The surface this binder covers is mostly helical: a patch of phenylalanines and leucines, bordered by acidic side chains and a cluster of arginines. It belongs to a CdiI immunity protein domain-containing protein from Paenibacillus.

The target sequence, possibly one domain of that protein, is: MSKQDEIQFVKDLAELYVRRRNEWSCAIDQVLETEITAANNQVMSSVENFYLADRHQQKASGRWDQMVEFVRLLPNDLKGLVLQEIDRIK

We start from this 67-residue minibinder: PTDEEMDELAEKVAAALEAGDLLEVHREIKDFAAEATGDPDYDFFEDDDFLLDLFGRLSDLIRRRQS

The predicted pose of the binder on its target:
Amino acid sequence: MSKQDEIQFVKDLAELYVRRRNEWSCAIDQVLETEITAANNQVMSSVENFYLADRHQQKASGRWDQMVEFVRLLPNDLKGLVLQEIDRIK
Amino acid sequence: PTDEEMDELAEKVAAALEAGDLLEVHREIKDFAAEATGDPDYDFFEDDDFLLDLFGRLSDLIRRRQS
Repeated sequence: MSKQDEIQFVKDLAELYVRRRNEWSCAIDQVLETEITAANNQVMSSVENFYLADRHQQKASGRWDQMVEFVRLLPNDLKGLVLQEIDRIK
Repeated sequence: PTDEEMDELAEKVAAALEAGDLLEVHREIKDFAAEATGDPDYDFFEDDDFLLDLFGRLSDLIRRRQS
């Protein structure tokens, strides 16, 4: 179970990286959308939506920053494998 | 898991990463998560809070060992 299990771990790590990048990107878009809505219509619900989106984005940014830092610190051989798999996923 | 348990896990995983032993890295994390949850098939890659805690500790350890 050696080589295939190692390949699967690299794939899982790369998928996590892409997921956190996508979550971060979506959270940024949501902040923008709710910010525009709140600016155009300052009712309580639209302002609350912006606040919630901002909090979610802060969490997503922290997870993304940590993922980037962890991959950057990996030993070069492993880092290369993970980055190659990230490119394969997109 | 306690702070001490998470530090112990991070030390083992950092050592395995330094040794380039990916099987040991995966096994250490999986065994720890399975014991902590009581689920031998627990998918720790879906546990964002656990990963945030573990990866933070790992990054700190790896950075210190390189200095």

All the structures and effects on binding we discuss are computed predictions, not laboratory measurements.

In the starting model, the binder's first two helices reach target F70, F9 and L78. The loop that follows lays F45 against target F9, D12, L13 and L16, and helix 3 runs across target L16, F70 and L73. Both chains have an R63 and a Q66, so watch whose is whose. We compare each variant with the reference, meaning the best design so far.

We begin with F45→Q/D48→E/R63→M, which is predicted to destabilize the complex severely. The loop gives up its aromatic ring, while in helix 3 the acid paired with target R19 grows longer and the charge paired with target E69 disappears. The binder can no longer be placed reliably, and we cannot separate the three effects.

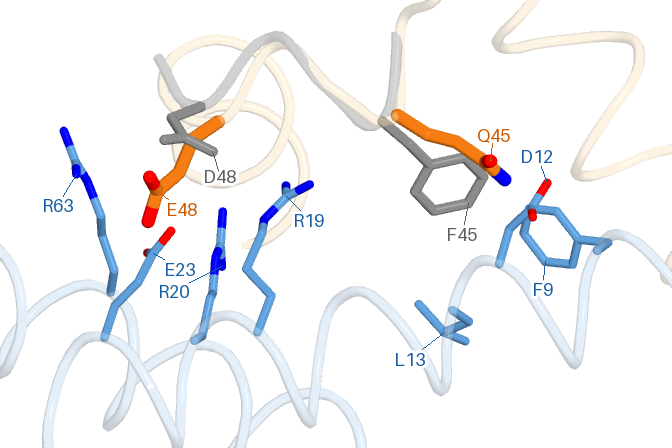
F45→Q and D48→E overlaid on the reference pose near target F9, D12 and R19, with old side chains gray, new ones orange and target residues blue. These views use one predicted model apiece and draw its polar contacts as dashes; the text follows the consensus of the predictions, so the two can differ.

With L17→F/L22→F/E46→V, the modelled interaction gets much weaker. In the reference, L17 in helix 1 touches target F70, L22 in helix 2 touches target E6 and L78, and loop residue E46 pairs with target R19. Crowding by the rings or loss of the salt bridge could be responsible, but there is no trustworthy pose to inspect.

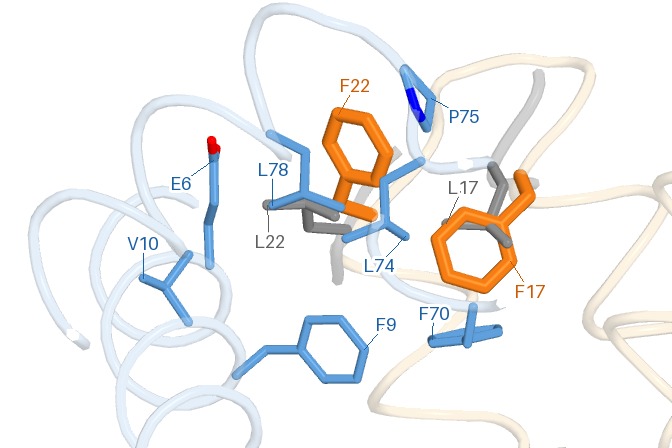
L17→F and L22→F beside target E6, F9, F70 and L78.

L22→Y/F44→I is predicted to be harmless, with no gain either. The tyrosine keeps target L78 and exchanges target E6 for a hydrogen bond to D77, while loop position 44 makes no lasting contact in either form. Elsewhere, new polar contacts may offset F45's lost packing against target L13 and L16. We keep the starting design.

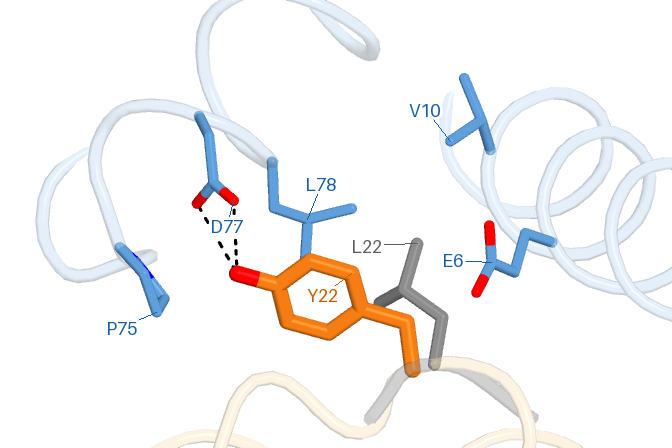
L22→Y with target E6, D77 and L78.

V25→L, in helix 2, is predicted to impair binding greatly. The valine rests against target F9, and with leucine no convincing complex emerges. Since both are hydrophobic, the likely problem is a longer side chain in a tight space.

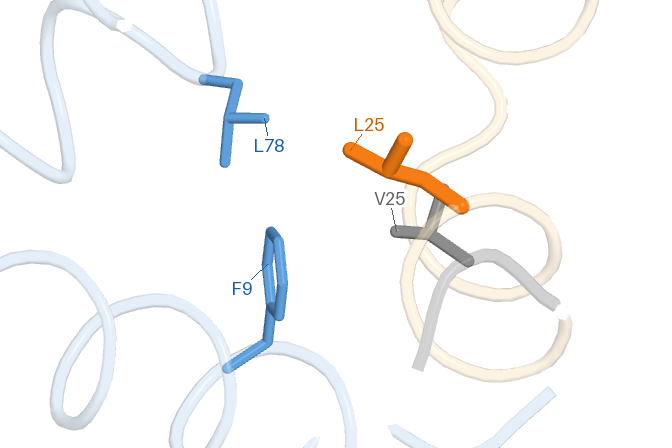
V25→L next to target F9 and L78.

F45→N/L52→D is predicted to stabilize the complex and becomes the reference. N45 surrenders the ring's hydrophobic contacts but hydrogen-bonds to target D12. In helix 3, where leucine lay against target R63 and Q66, D52 forms salt bridges with target R20 and R63, and binder D48 also gains R20. An acid suits this arginine cluster, although the paired change cannot tell us each mutation's share.

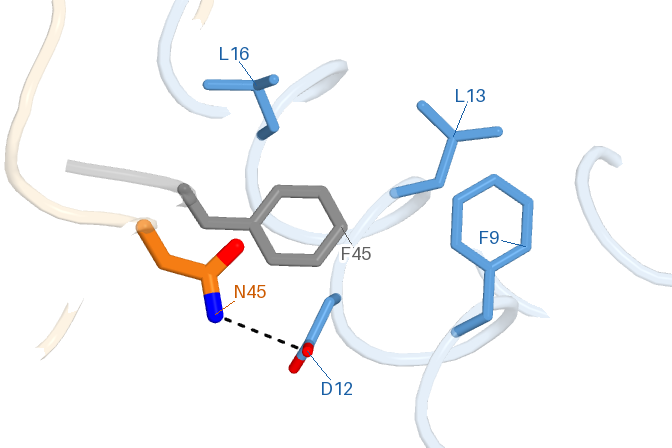
F45→N among target F9, D12, L13 and L16.

On that background, N45→R weakens the modelled interaction. A salt bridge to target D12 replaces the hydrogen bond, and the backbone hydrogen bond to target R19 remains. The contacts alone do not explain the decline; perhaps a long, flexible side chain is costly to hold here.

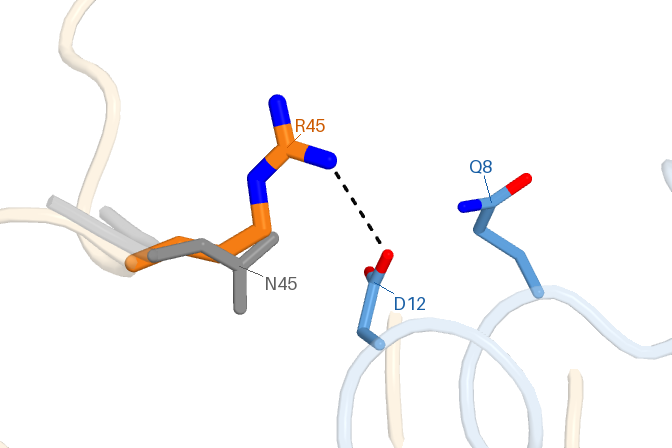
N45→R near target Q8 and D12.

Binder Q66→N, at the end of helix 3, leaves predicted binding about the same. Glutamine hydrogen-bonds to the backbone of target L73, which the shorter asparagine only grazes. That bond seems to contribute little, and the reference stands.

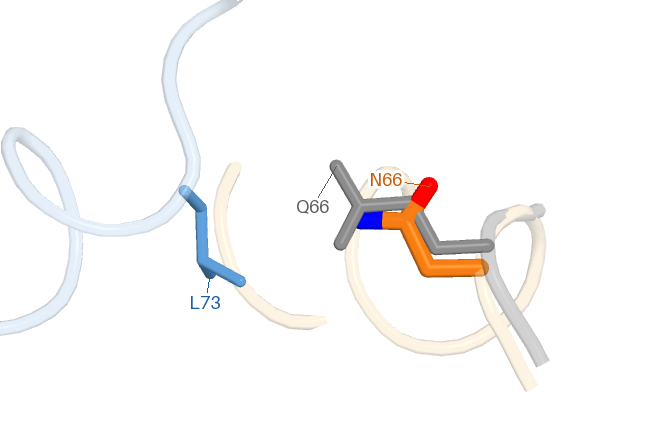
Binder Q66→N beside target L73.

D48→W/G56→Y/L58→R, all in helix 3, is predicted to be very harmful. The mutations remove an acid that bridges target R19, R20 and R63, add a ring where glycine just brushes target Q66, and put a charge where leucine meets target F70. Each is a plausible cause, and the resulting pose is too uncertain to choose among them.

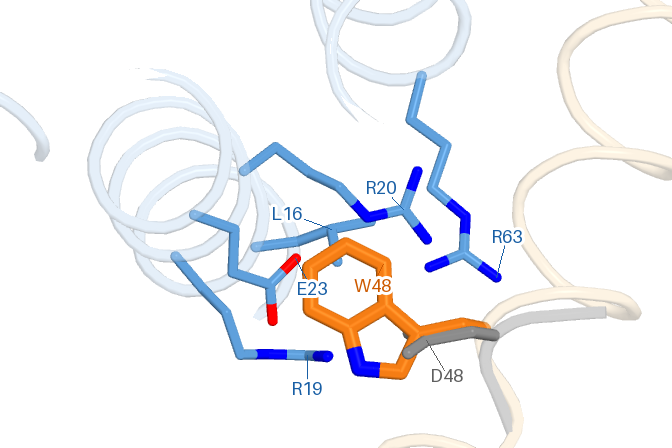
D48→W overlaid on the reference pose, with target R19, R20, E23 and R63.

D52→A is predicted to destabilize the complex sharply. Alanine cannot make the aspartate's salt bridges to target R20 and R63, and the binder has no dependable placement. Because this mutation comes alone, it gives us direct evidence that the present reference relies on D52, probably for its charge.

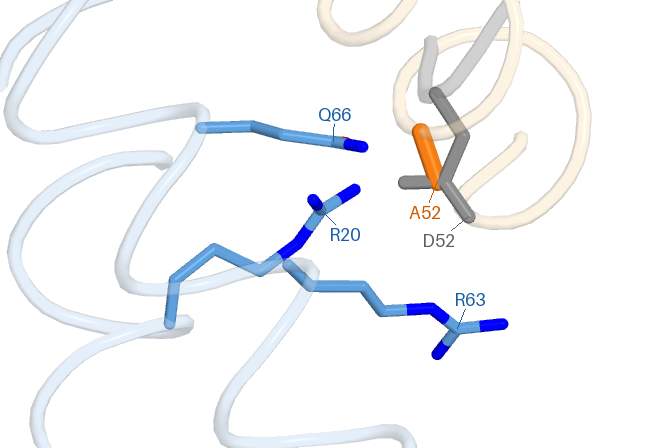
D52→A facing target R20, R63 and Q66.

With V25→P, the modelled interaction is essentially unchanged. Proline touches target F9 as valine does, though binder R63 loses contact with target L73. Proline often disturbs helices, but here its compactness may be what makes it acceptable. Valine stays in the reference.

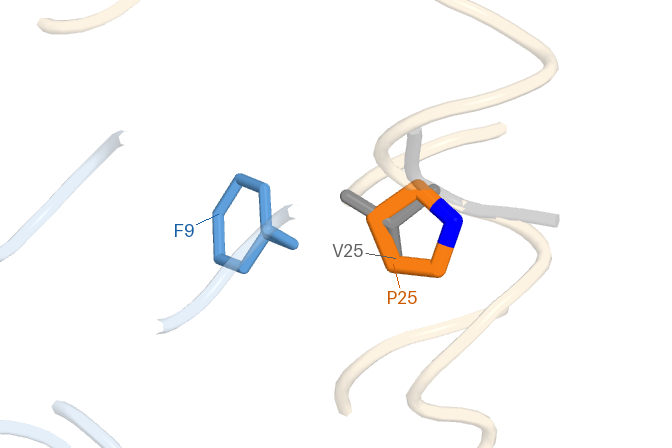
V25→P against target F9.

E28→A/N45→F/S59→N is predicted to improve binding, and we carry all three forward. F45 again spans target F9, D12, L13 and L16, now with D52 also present. In helix 3, where serine scarcely reaches the target, N59 lies against target E69, F70 and L73 and hydrogen-bonds to the backbone of target Q66. Position 28, in helix 2, has no steady contact before or after. Fuller packing at 45 and 59 is a reasonable explanation, though neither is isolated here.

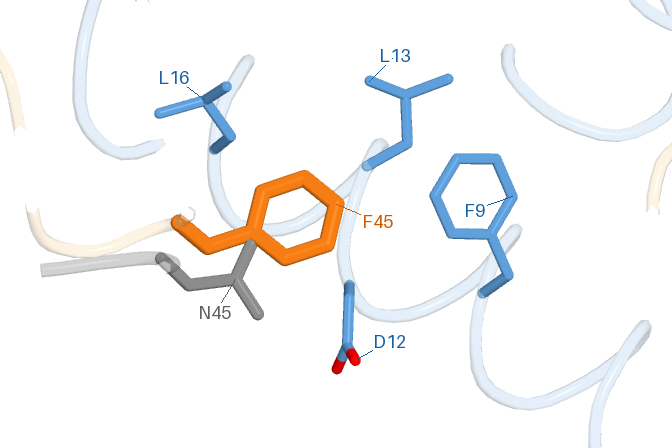
N45→F with target F9, D12, L13 and L16.

L23→Q/N59→T is predicted to impair binding. In helix 2, L23's contacts with target M1 and E6 give way to a glancing touch on target S2. T59 retains target F70 and L73 but loses E69 and the backbone hydrogen bond. Both sites lose contacts, so either could be responsible.

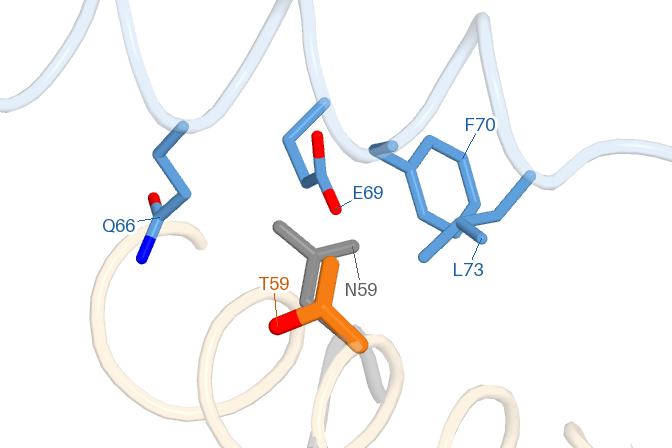
N59→T beside target Q66, E69, F70 and L73.

With V25→A, the modelled interaction gets stronger, giving us a new reference. Alanine hardly reaches target F9, and binder H26 and L58 lose their contacts with target M1 and F70, so added contact is not the explanation. Given the leucine and proline results, we might infer that a small residue lets helix 2 sit more comfortably against target F9.

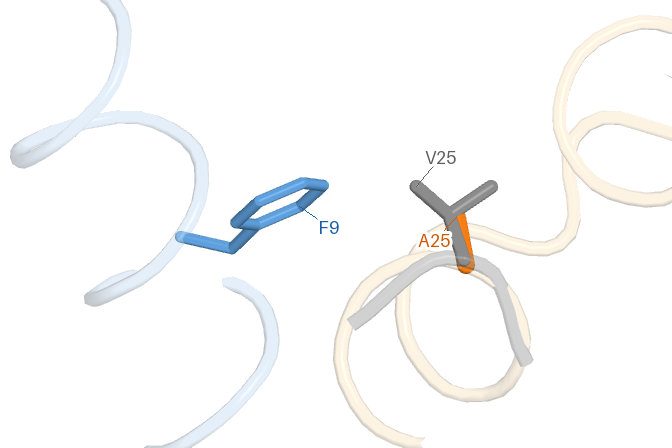
V25→A next to target F9.

F45→S is predicted to be highly harmful. Serine preserves the backbone hydrogen bond to target R19 but loses the packing against target F9, D12, L13 and L16, and contacts gained by binder A25 and L58 do not compensate. The ring appears to be an anchor in this design. Asparagine may get by in the earlier reference through its hydrogen bond to target D12, which serine does not make.

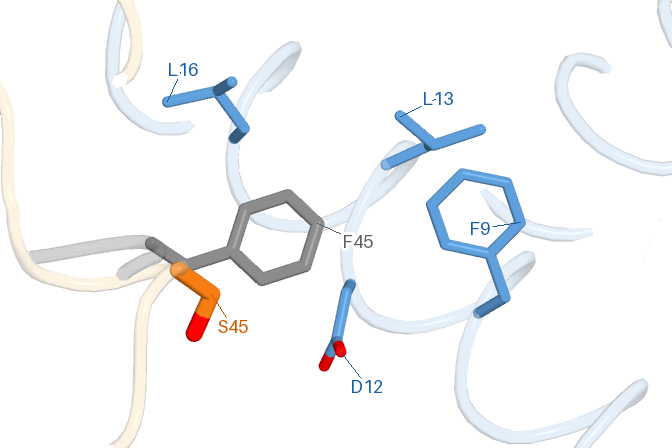
F45→S among target F9, D12, L13 and L16.

I29→V/D48→G/Q66→N is predicted to destabilize the complex. V29, in helix 2, no longer holds the isoleucine's contact with target F9, G48 loses the salt bridges to the arginine cluster, and N66 loses the hydrogen bond to target L73. Since Q66→N alone is neutral in an earlier reference, suspicion falls on the other two.

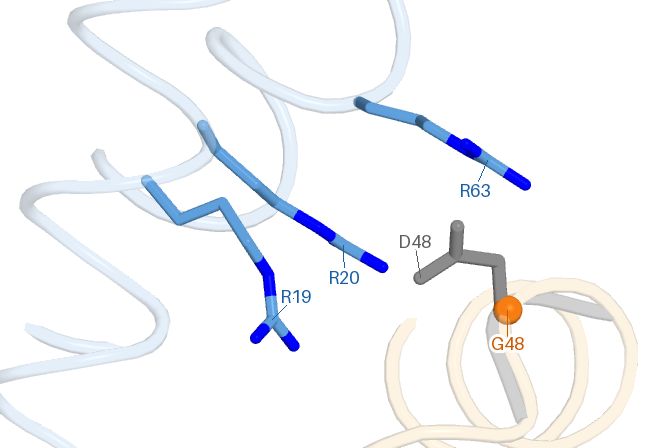
D48→G facing target R19, R20 and R63.

L61→E, in helix 3, is predicted to be helpful, and we keep it. Neither side chain makes steady contact with the target, yet binder F55 gains target M67, and binder L58 and I62 gain target F70. The effect is presumably indirect, perhaps a small shift in how the helix sits.

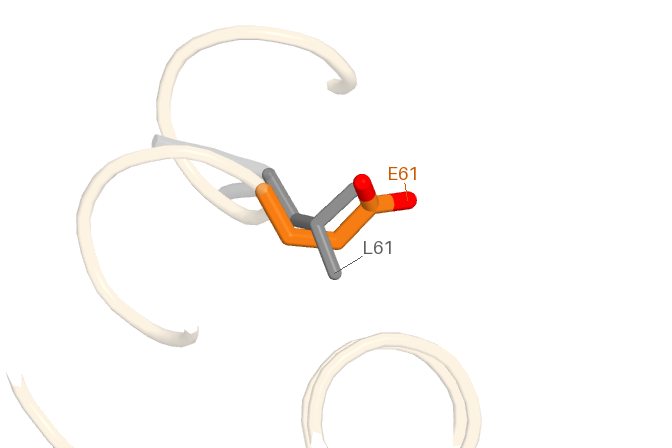
L61→E on the binder, with no target residue close enough to draw.

That variant is our best overall, and its confidently modelled complex is predicted to be far more stable than the starting one. It carries V25→A/E28→A/L52→D/S59→N/L61→E, with phenylalanine back at 45.

Its sequence is: PTDEEMDELAEKVAAALEAGDLLEAHRAIKDFAAEATGDPDYDFFEDDDFLDDLFGRLNDEIRRRQS

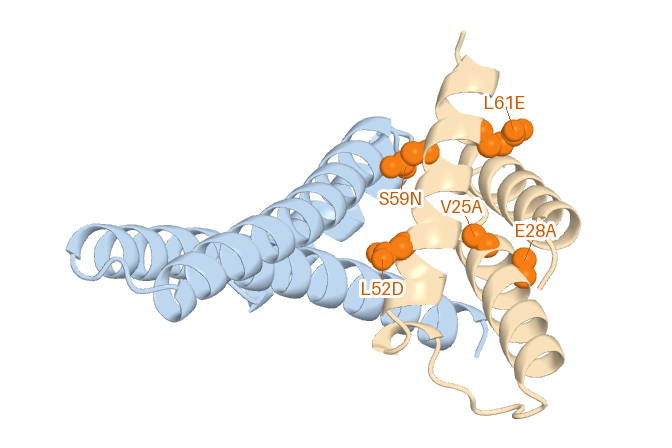
The whole final complex, with the target pale blue, the binder pale orange and side chains that differ from the start as orange spheres.

So what does this target want from a binder? The predictions favor a hydrophobic center, with binder F45 covering target F9, L13 and L16, and binder L51, F55, L58 and I62 following the patch from target L16 to F70 and L73. Binder L17 and L22 extend that cover toward target L78. Beside this center, they favor aspartates at binder 48 and 52 facing target R19, R20 and R63, with the cleanest evidence for 52. Binder E46 and R63 supply further salt bridges, to target R19 and E69.

They also favor a small residue at binder 25, with alanine the best of those tried, and glutamate over leucine at 61, off the interface. Asparagine at 59 offers both packing and a hydrogen bond, although it is never tested alone. The changes to avoid, by these predictions, are lengthening the side chain at 25, trading the ring at 45 for serine, and stripping away the acids that face the target's arginines.